# Side-chain replacements in an antibody Fv directed at EsaB

The target was EsaB, a type VII secretion system accessory factor from Staphylococcus aureus.

Target sequence: MNQHVKVTFDFTNYNYGTYDLAVPAYLPIKNLIALVLDSLDISIFDVNTQIKVMTKGQLLVENDRLIDYQIADGDILKLL

Starting Fv, numbered sequentially along each chain: VH: QITLKESGPTLVKPTQTLTLTCTFSGFSKPSPFDETSWIRQPPGKALEWLASILNIGEKNYNPSLKSRLTVTKDTSKNQVVLTMTNMDPVDTATYYCARHDTDNEDYWGQGTLVTVSS VL: DIQMTQSPSSLSTSVGDRVTITCRASQDINNYLAWYQQKPGKAPKLLIYDASTLESGVASRFSGSGSGTDFTFTISSLQPEDVATYFCQQYYNPPVTFGQGTKLEIK

Modelled complex:
Amino acid sequence: MNQHVKVTFDFTNYNYGTYDLAVPAYLPIKNLIALVLDSLDISIFDVNTQIKVMTKGQLLVENDRLIDYQIADGDILKLL
Amino acid sequence: QITLKESGPTLVKPTQTLTLTCTFSGFSKPSPFDETSWIRQPPGKALEWLASILNIGEKNYNPSLKSRLTVTKDTSKNQVVLTMTNMDPVDTATYYCARHDTDNEDYWGQGTLVTVSS
Amino acid sequence: DIQMTQSPSSLSTSVGDRVTITCRASQDINNYLAWYQQKPGKAPKLLIYDASTLESGVASRFSGSGSGTDFTFTISSLQPEDVATYFCQQYYNPPVTFGQGTKLEIK
């Protein structure tokens, strides 16, 4: 019904680790980041809603969606 | 064995509120991003997506019906509940719940026919 | 909302024939399209996702192709158990939407 993509989230700029997750591809980045952090029980206030796709060199911002940028399994998403 | 089952009334009067419950079991690796959806099919017509909820709680509604729909979950009972207000005879349909897991596997209940009639 | 239009609405053909059903999206949906089989009184069954990927356990006579707005579903050799209604579904943009279906019968 809705596609999930298996990606690595890199939160090391905020002194957290890297996390392999299968997430919905249709969510805006702002919503996706909030839900991912919640699922990991991580609290970051005033989170920067910018993601660099390390494997592709792309920048995604708050209203962008993974589905629009053809993010594939194995891509690495670093929270800036 | 993974199962989904819809339960609720089969006959509803116009203007009444419909409440349907989806009960699921047999999922060995639940994820916060597993999705449960409600879909209906009027007799002889196309399927229509109504609403969905992620295990973590994020909800989505069909915009054309959003003012009439509420979806909730009860994780302790493995249940997802749909409430649809102000039922009308045009809402007569088979109502399905379906679950889409993070491995992109689809599971459907058998469906329940809800007739809206005086 | 993205509208999905199927063609034909019904089809009657013989066992062993090649069956072709098309689905057109009202806007570019990349490859985010699924094909379902629904037998009378039963829930839909997913056959194909991402336009061309067979779901686990689905017979190899089923296939799908296309991207963007135009998609094709094919049964290479029709079997008696394939009598059903077939429909596409897009999942690129919420709300997810379905084609109206193609009813497939055997002569």

All structures and binding outcomes described here were computed rather than measured.

## Trial 1

Heavy D106F was combined with light Y91W. The aspartate, in CDR-H3, had only grazed target M1, while the tyrosine, in CDR-L3, had rested against target M1, N2 and Q3. The pair was predicted to render the binder less potent, and the starting design was retained.

Heavy F106 lay against target M1, but light W91 exchanged M1 for target I67, and heavy F33 lost its backbone hydrogen bond to target H4. The added bulk may have displaced the target's N-terminus, although neither replacement could be singled out.

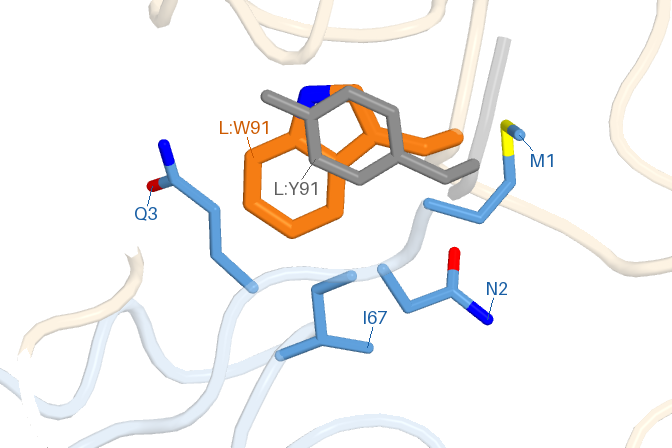
Light Y91W beside target M1, N2, Q3 and I67, with the old side chain gray, the new one orange and target residues blue. Only one of the repeated predictions is pictured each time, with dashes for its possible hydrogen bonds; the text goes by what most predictions agree on, which may be fewer bonds.

## Trial 2

Heavy H100T replaced a CDR-H3 histidine that had pressed against target M1 and N2 and hydrogen-bonded to their backbone. The modelled interface was plausibly slightly more stable, and this became the best design so far.

The threonine only brushed target M1, N2 and H4, while heavy N104 gained contact with target Q3. A smaller side chain may have let the N-terminal segment settle more comfortably, offsetting the lost bonds.

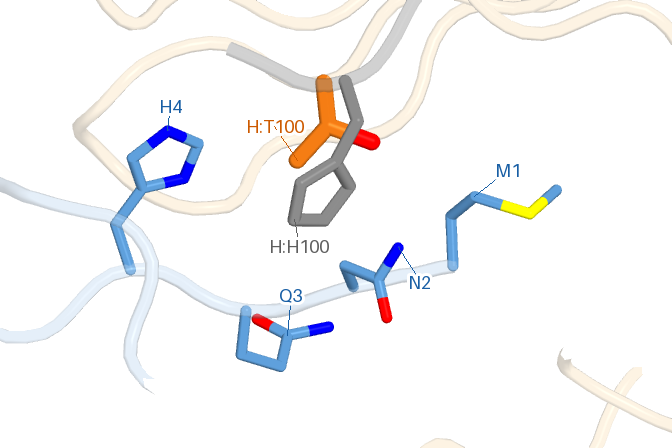
Heavy H100T with target M1, N2, Q3 and H4.

## Trial 3

Heavy D106M was made with light Q89I and V96L, both in CDR-L3. Light Q89 had contacted target M1 and hydrogen-bonded to its backbone. Heavy D106 had grazed target M1, and light V96 both M1 and N2. The variant was predicted to bind worse and was set aside.

Heavy M106 met target M1, but light I89 and L96 made only marginal contact with target M1 and Q3, respectively. Heavy N60 also lost its hydrogen bond to target Y26. One possible cost was that isoleucine could not replace glutamine as a polar partner for the target backbone.

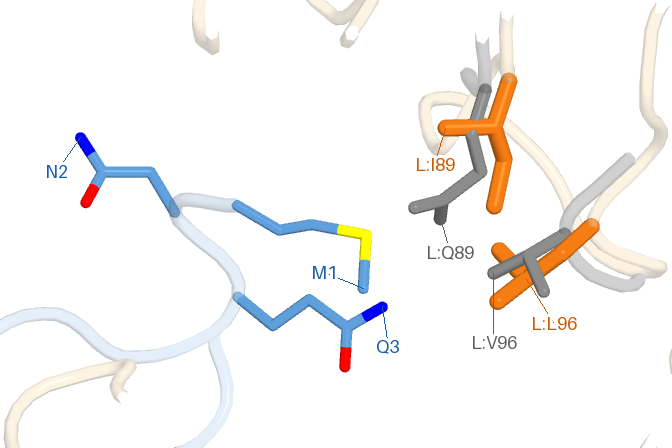
Light Q89I and V96L with target M1, N2 and Q3.

## Trial 4

Light Y92Q replaced a CDR-L3 tyrosine that had leaned on target I67, hydrogen-bonded to target D68 and made a backbone hydrogen bond to target R65. It rendered the binder slightly more potent in the prediction and was carried forward.

Glutamine kept both hydrogen bonds but gave up the contact with target I67, and heavy N60 settled against target Y26. The polar interactions apparently mattered more here than the ring.

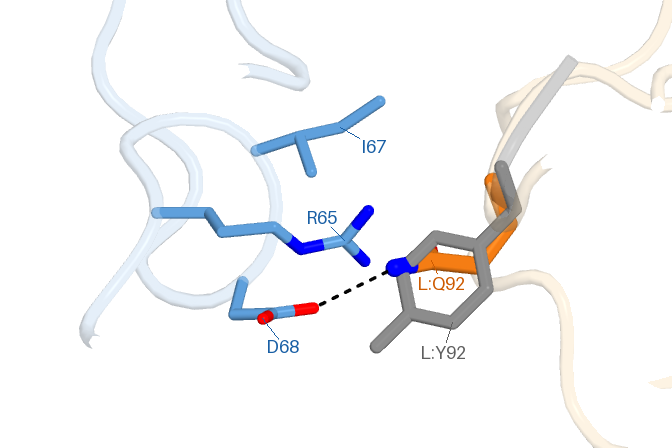
Light Y92Q with target R65, I67 and D68.

## Trial 5

Heavy T102Q was paired with light Y91F. The CDR-H3 threonine had sat against target H4 and A22, and the tyrosine against target Q3. The computed interface was plausibly as stable as before, and neither replacement was kept.

Light F91 preserved the contact with target Q3, suggesting that the hydroxyl contributed little. Heavy Q102 only skimmed target K6 and A22. Hydrogen bonds gained and lost elsewhere may have balanced out.

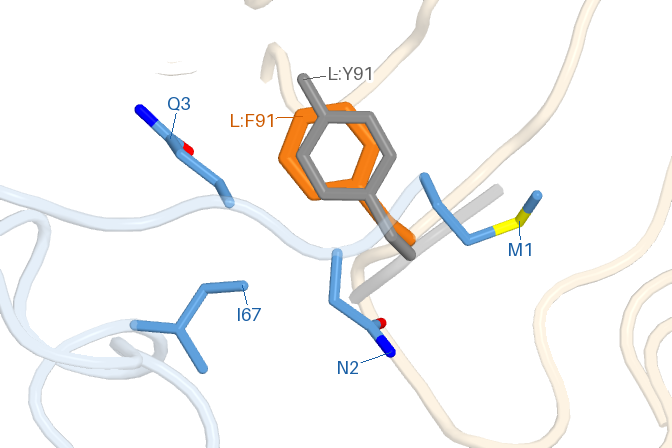
Light Y91F with target M1, N2, Q3 and I67.

## Trial 6

Heavy D34Y and I56R were introduced together. The CDR-H1 aspartate had scarcely reached target H4, whereas the CDR-H2 isoleucine had covered L35, D38 and S39 on a target helix. The variant was predicted to bind far worse and was discarded.

Heavy R56 formed a salt bridge with target D38 but left L35, and heavy Y34 found no lasting partner. Heavy F33 lost its backbone bond to target H4. An exposed charge pair may have been a poor substitute for hydrophobic cover, though the tyrosine could also have disturbed CDR-H1.

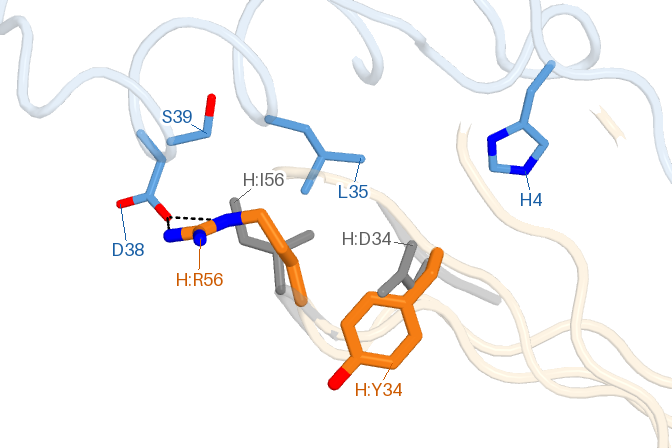
Heavy I56R and D34Y with target H4, L35, D38 and S39.

## Trial 7

Heavy E58Y was combined with light N93E. The CDR-H2 glutamate had touched target L35, and the CDR-L3 asparagine had hydrogen-bonded to target R65. Together the replacements were predicted to render the binder more potent, and both entered the best design so far.

Heavy Y58 spread across target L27, N31 and L35, whereas light E93 made only slight contact with target R65. An aromatic ring probably suited the two leucines better than a carboxylate, but this trial alone could not apportion the gain.

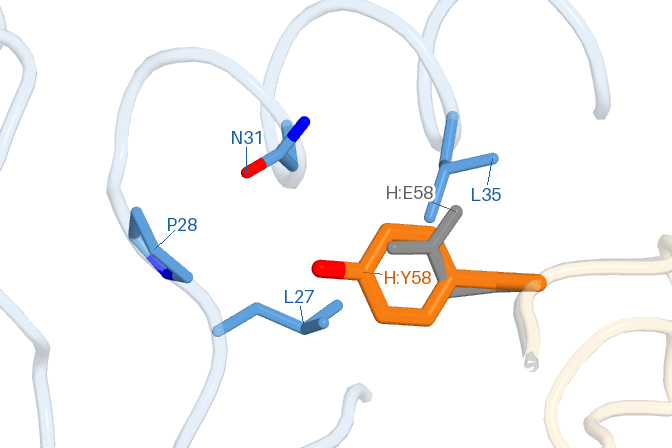
Heavy E58Y with target L27, P28, N31 and L35.

## Trial 8

Heavy Y58E restored glutamate in place of the ring lying on target L27, N31 and L35, while light E93 remained. The modelled interface was plausibly less stable, so the tyrosine stayed.

Glutamate reached only target L35. Heavy N60 no longer rested on target Y26, and heavy D101 lost a backbone hydrogen bond to target H4. This single reversion isolated a contribution from the tyrosine, most likely its broader coverage of the leucine patch.

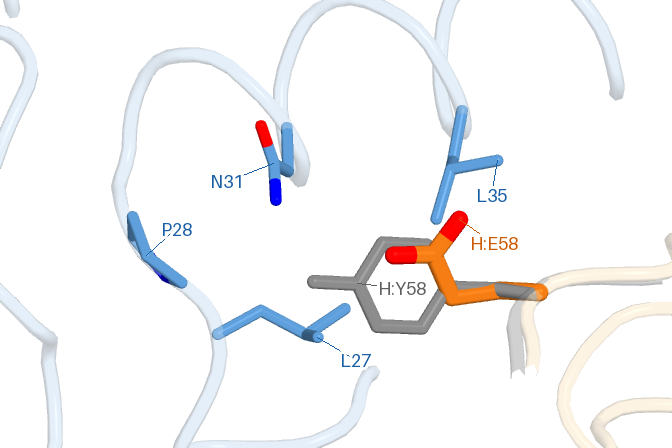
Heavy Y58E with target L27, P28, N31 and L35.

## Trial 9

Heavy I56N was made with light Y32W. The isoleucine had contacted target L35, D38 and S39, and the CDR-L1 tyrosine target I67. The variant was expected to bind worse and was not retained.

Light W32 added contact with target Q3 and a hydrogen bond to the backbone of I67. Heavy N56 held only target L35, and heavy F33 lost target S39. As in trial 6, poorer coverage of the helix was a plausible cause, although both trials included a second replacement.

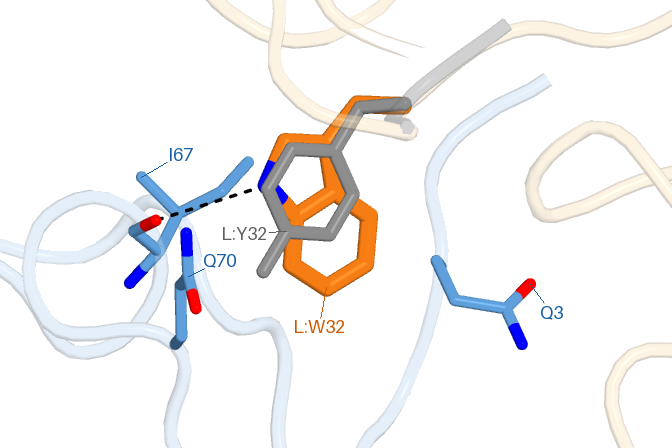
Light Y32W with target Q3, I67 and Q70.

## Trial 10

Heavy S37W, in CDR-H1, was paired with light P94Y, in CDR-L3. The original residues had made glancing contact with target M1 and R65, respectively. The pair rendered the binder neither more nor less potent in the prediction and was dropped.

Heavy W37 lay against target M1 and N2, and light Y94 against target Y26, while heavy I39 lost target M1. The contacts did not explain why the extra packing brought no benefit.

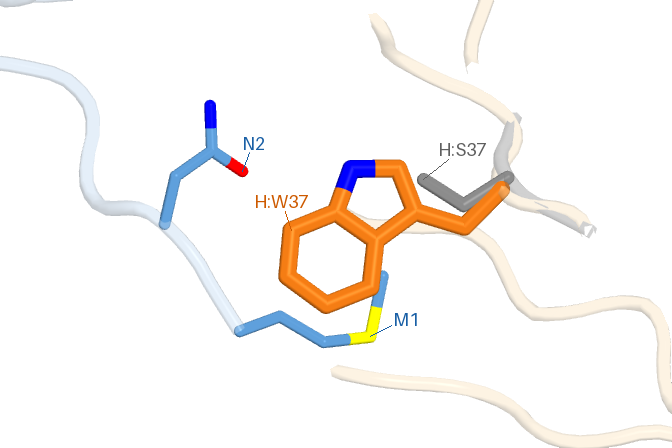
Heavy S37W with target M1 and N2.

## Trial 11

Heavy F33W and D106P were combined with light Q92Y. Heavy F33, in CDR-H1, had nestled among target V23, P24, L35, V36 and S39, with a backbone bond to H4. Heavy D106 had grazed target M1, and light Q92 had hydrogen-bonded to target R65 and D68. The computed interface was plausibly far less stable, and the best design so far was unchanged.

Heavy W33 kept its backbone bond but traded target S39 for A22. Heavy P106 had no persistent contact. Light Y92 regained target I67 but lost the R65 bond, and heavy E35 separated from target Y26. The larger ring may have shifted the fit, or proline may have distorted the base of CDR-H3.

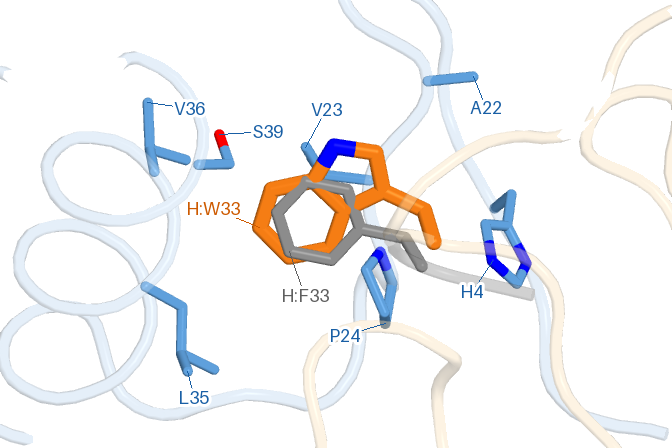
Heavy F33W with target H4, A22, V23, P24, L35, V36 and S39.

## Trial 12

Heavy D34H, N60Y and D103E were introduced together. Heavy D34 had brushed target H4, heavy N60 in CDR-H2 had touched and hydrogen-bonded to target Y26, and heavy D103 in CDR-H3 had formed a salt bridge with target K6. The variant was predicted to bind far worse and was discarded.

The complex could not be modelled reliably, so no new contacts could be assigned. Crowding at target Y26 and a disturbed salt bridge remained conjectures.

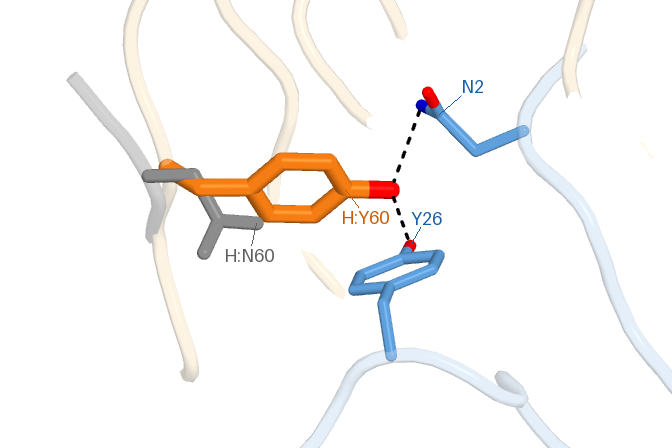
Heavy N60Y with target N2 and Y26.

## Trial 13

Heavy S28E, N60T and D106E were combined. The CDR-H1 serine had lacked a consistent target partner, the asparagine had touched and hydrogen-bonded to target Y26, and the aspartate had grazed target M1. The set was predicted to render the binder more potent, and all three were kept.

Heavy E106 hydrogen-bonded to the backbone of target M1, while heavy T60 only skimmed target Y26 and heavy E28 remained unengaged. Heavy T100, light Y91 and light N30 gained contact with target H4, N2 and Q70, respectively. The extra methylene at heavy 106 plausibly brought the carboxylate within reach of the N-terminus, though its effect was not isolated.

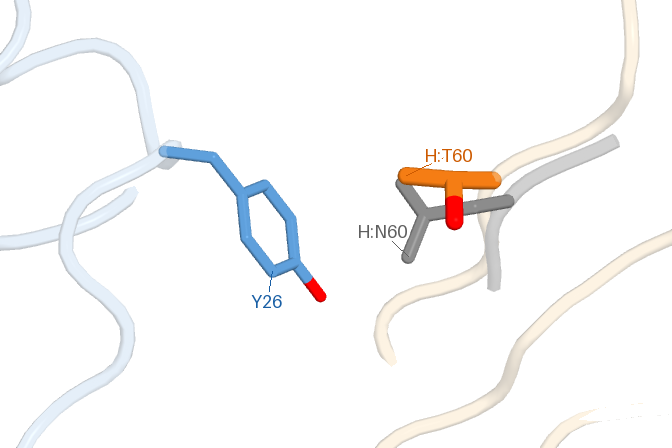
Heavy N60T with target Y26.

## Trial 14

Heavy T102K replaced the threonine resting on target H4 and A22. The modelled interface was plausibly as stable as before, and threonine was retained.

Lysine made only light contact with target H4, K6 and A22. Together with the glutamine of trial 5, this suggested that the position tolerated long polar side chains without profiting from them.

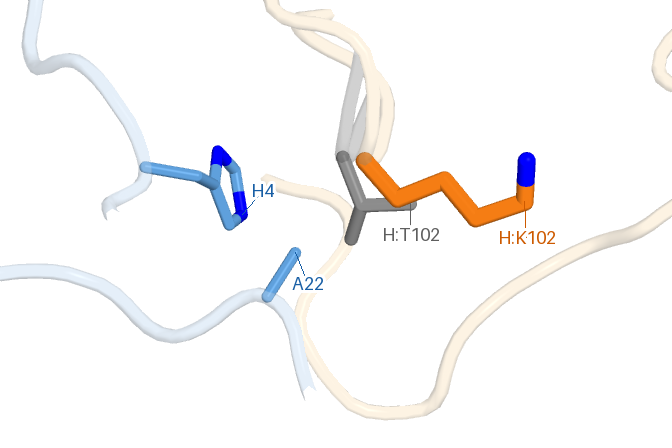
Heavy T102K with target H4 and A22.

## Final design

The best design overall came from trial 13 and carried heavy S28E, E58Y, N60T, H100T and D106E with light Y92Q and N93E. It was predicted to bind far better than the starting Fv, and its interface was modelled with confidence. In that model, light E93 formed a salt bridge with target R65 but also lay near the like-charged target D68.

Final sequence: VH: QITLKESGPTLVKPTQTLTLTCTFSGFEKPSPFDETSWIRQPPGKALEWLASILNIGYKTYNPSLKSRLTVTKDTSKNQVVLTMTNMDPVDTATYYCARTDTDNEEYWGQGTLVTVSS VL: DIQMTQSPSSLSTSVGDRVTITCRASQDINNYLAWYQQKPGKAPKLLIYDASTLESGVASRFSGSGSGTDFTFTISSLQPEDVATYFCQQYQEPPVTFGQGTKLEIK

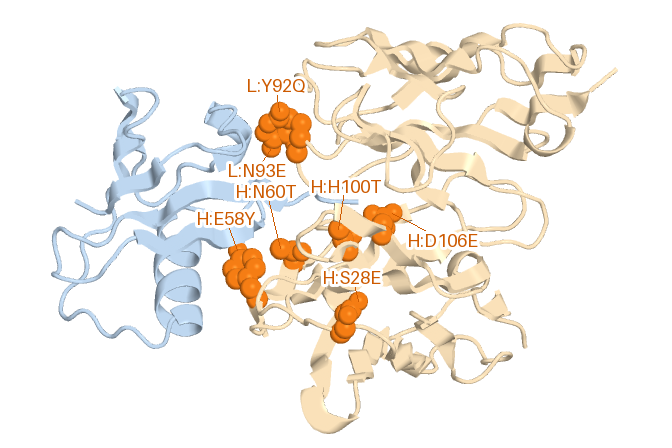
The whole final complex, with the target pale blue, the binder pale orange and side chains that differ from the start as orange spheres.

## What the predictions favored

On the target's hydrophobic face, the predictions favored phenylalanine at heavy 33 among target V23, P24, L35 and V36, isoleucine at heavy 56 against the helix, and tyrosine at heavy 58 over target L27 and L35. Only the last was supported by a single replacement.

Around the target's N-terminus, they favored a small residue at heavy 100, a tyrosine-sized ring at light 91, and polar partners for the M1 backbone, such as heavy E106 and light Q89. Further polar contacts joined heavy E35 to target Y26, heavy D103 to target K6, and light Q92 and E93 to the region of target R65. Heavy 102 was permissive.

The predictions disfavored variants with polar or charged residues at heavy 56, tryptophan at heavy 33 or light 91, tyrosine at heavy 60, rings at heavy 34, or nonpolar residues at heavy 106 or light 89. These cautions all rested on combined replacements, so the individual costs remained uncertain.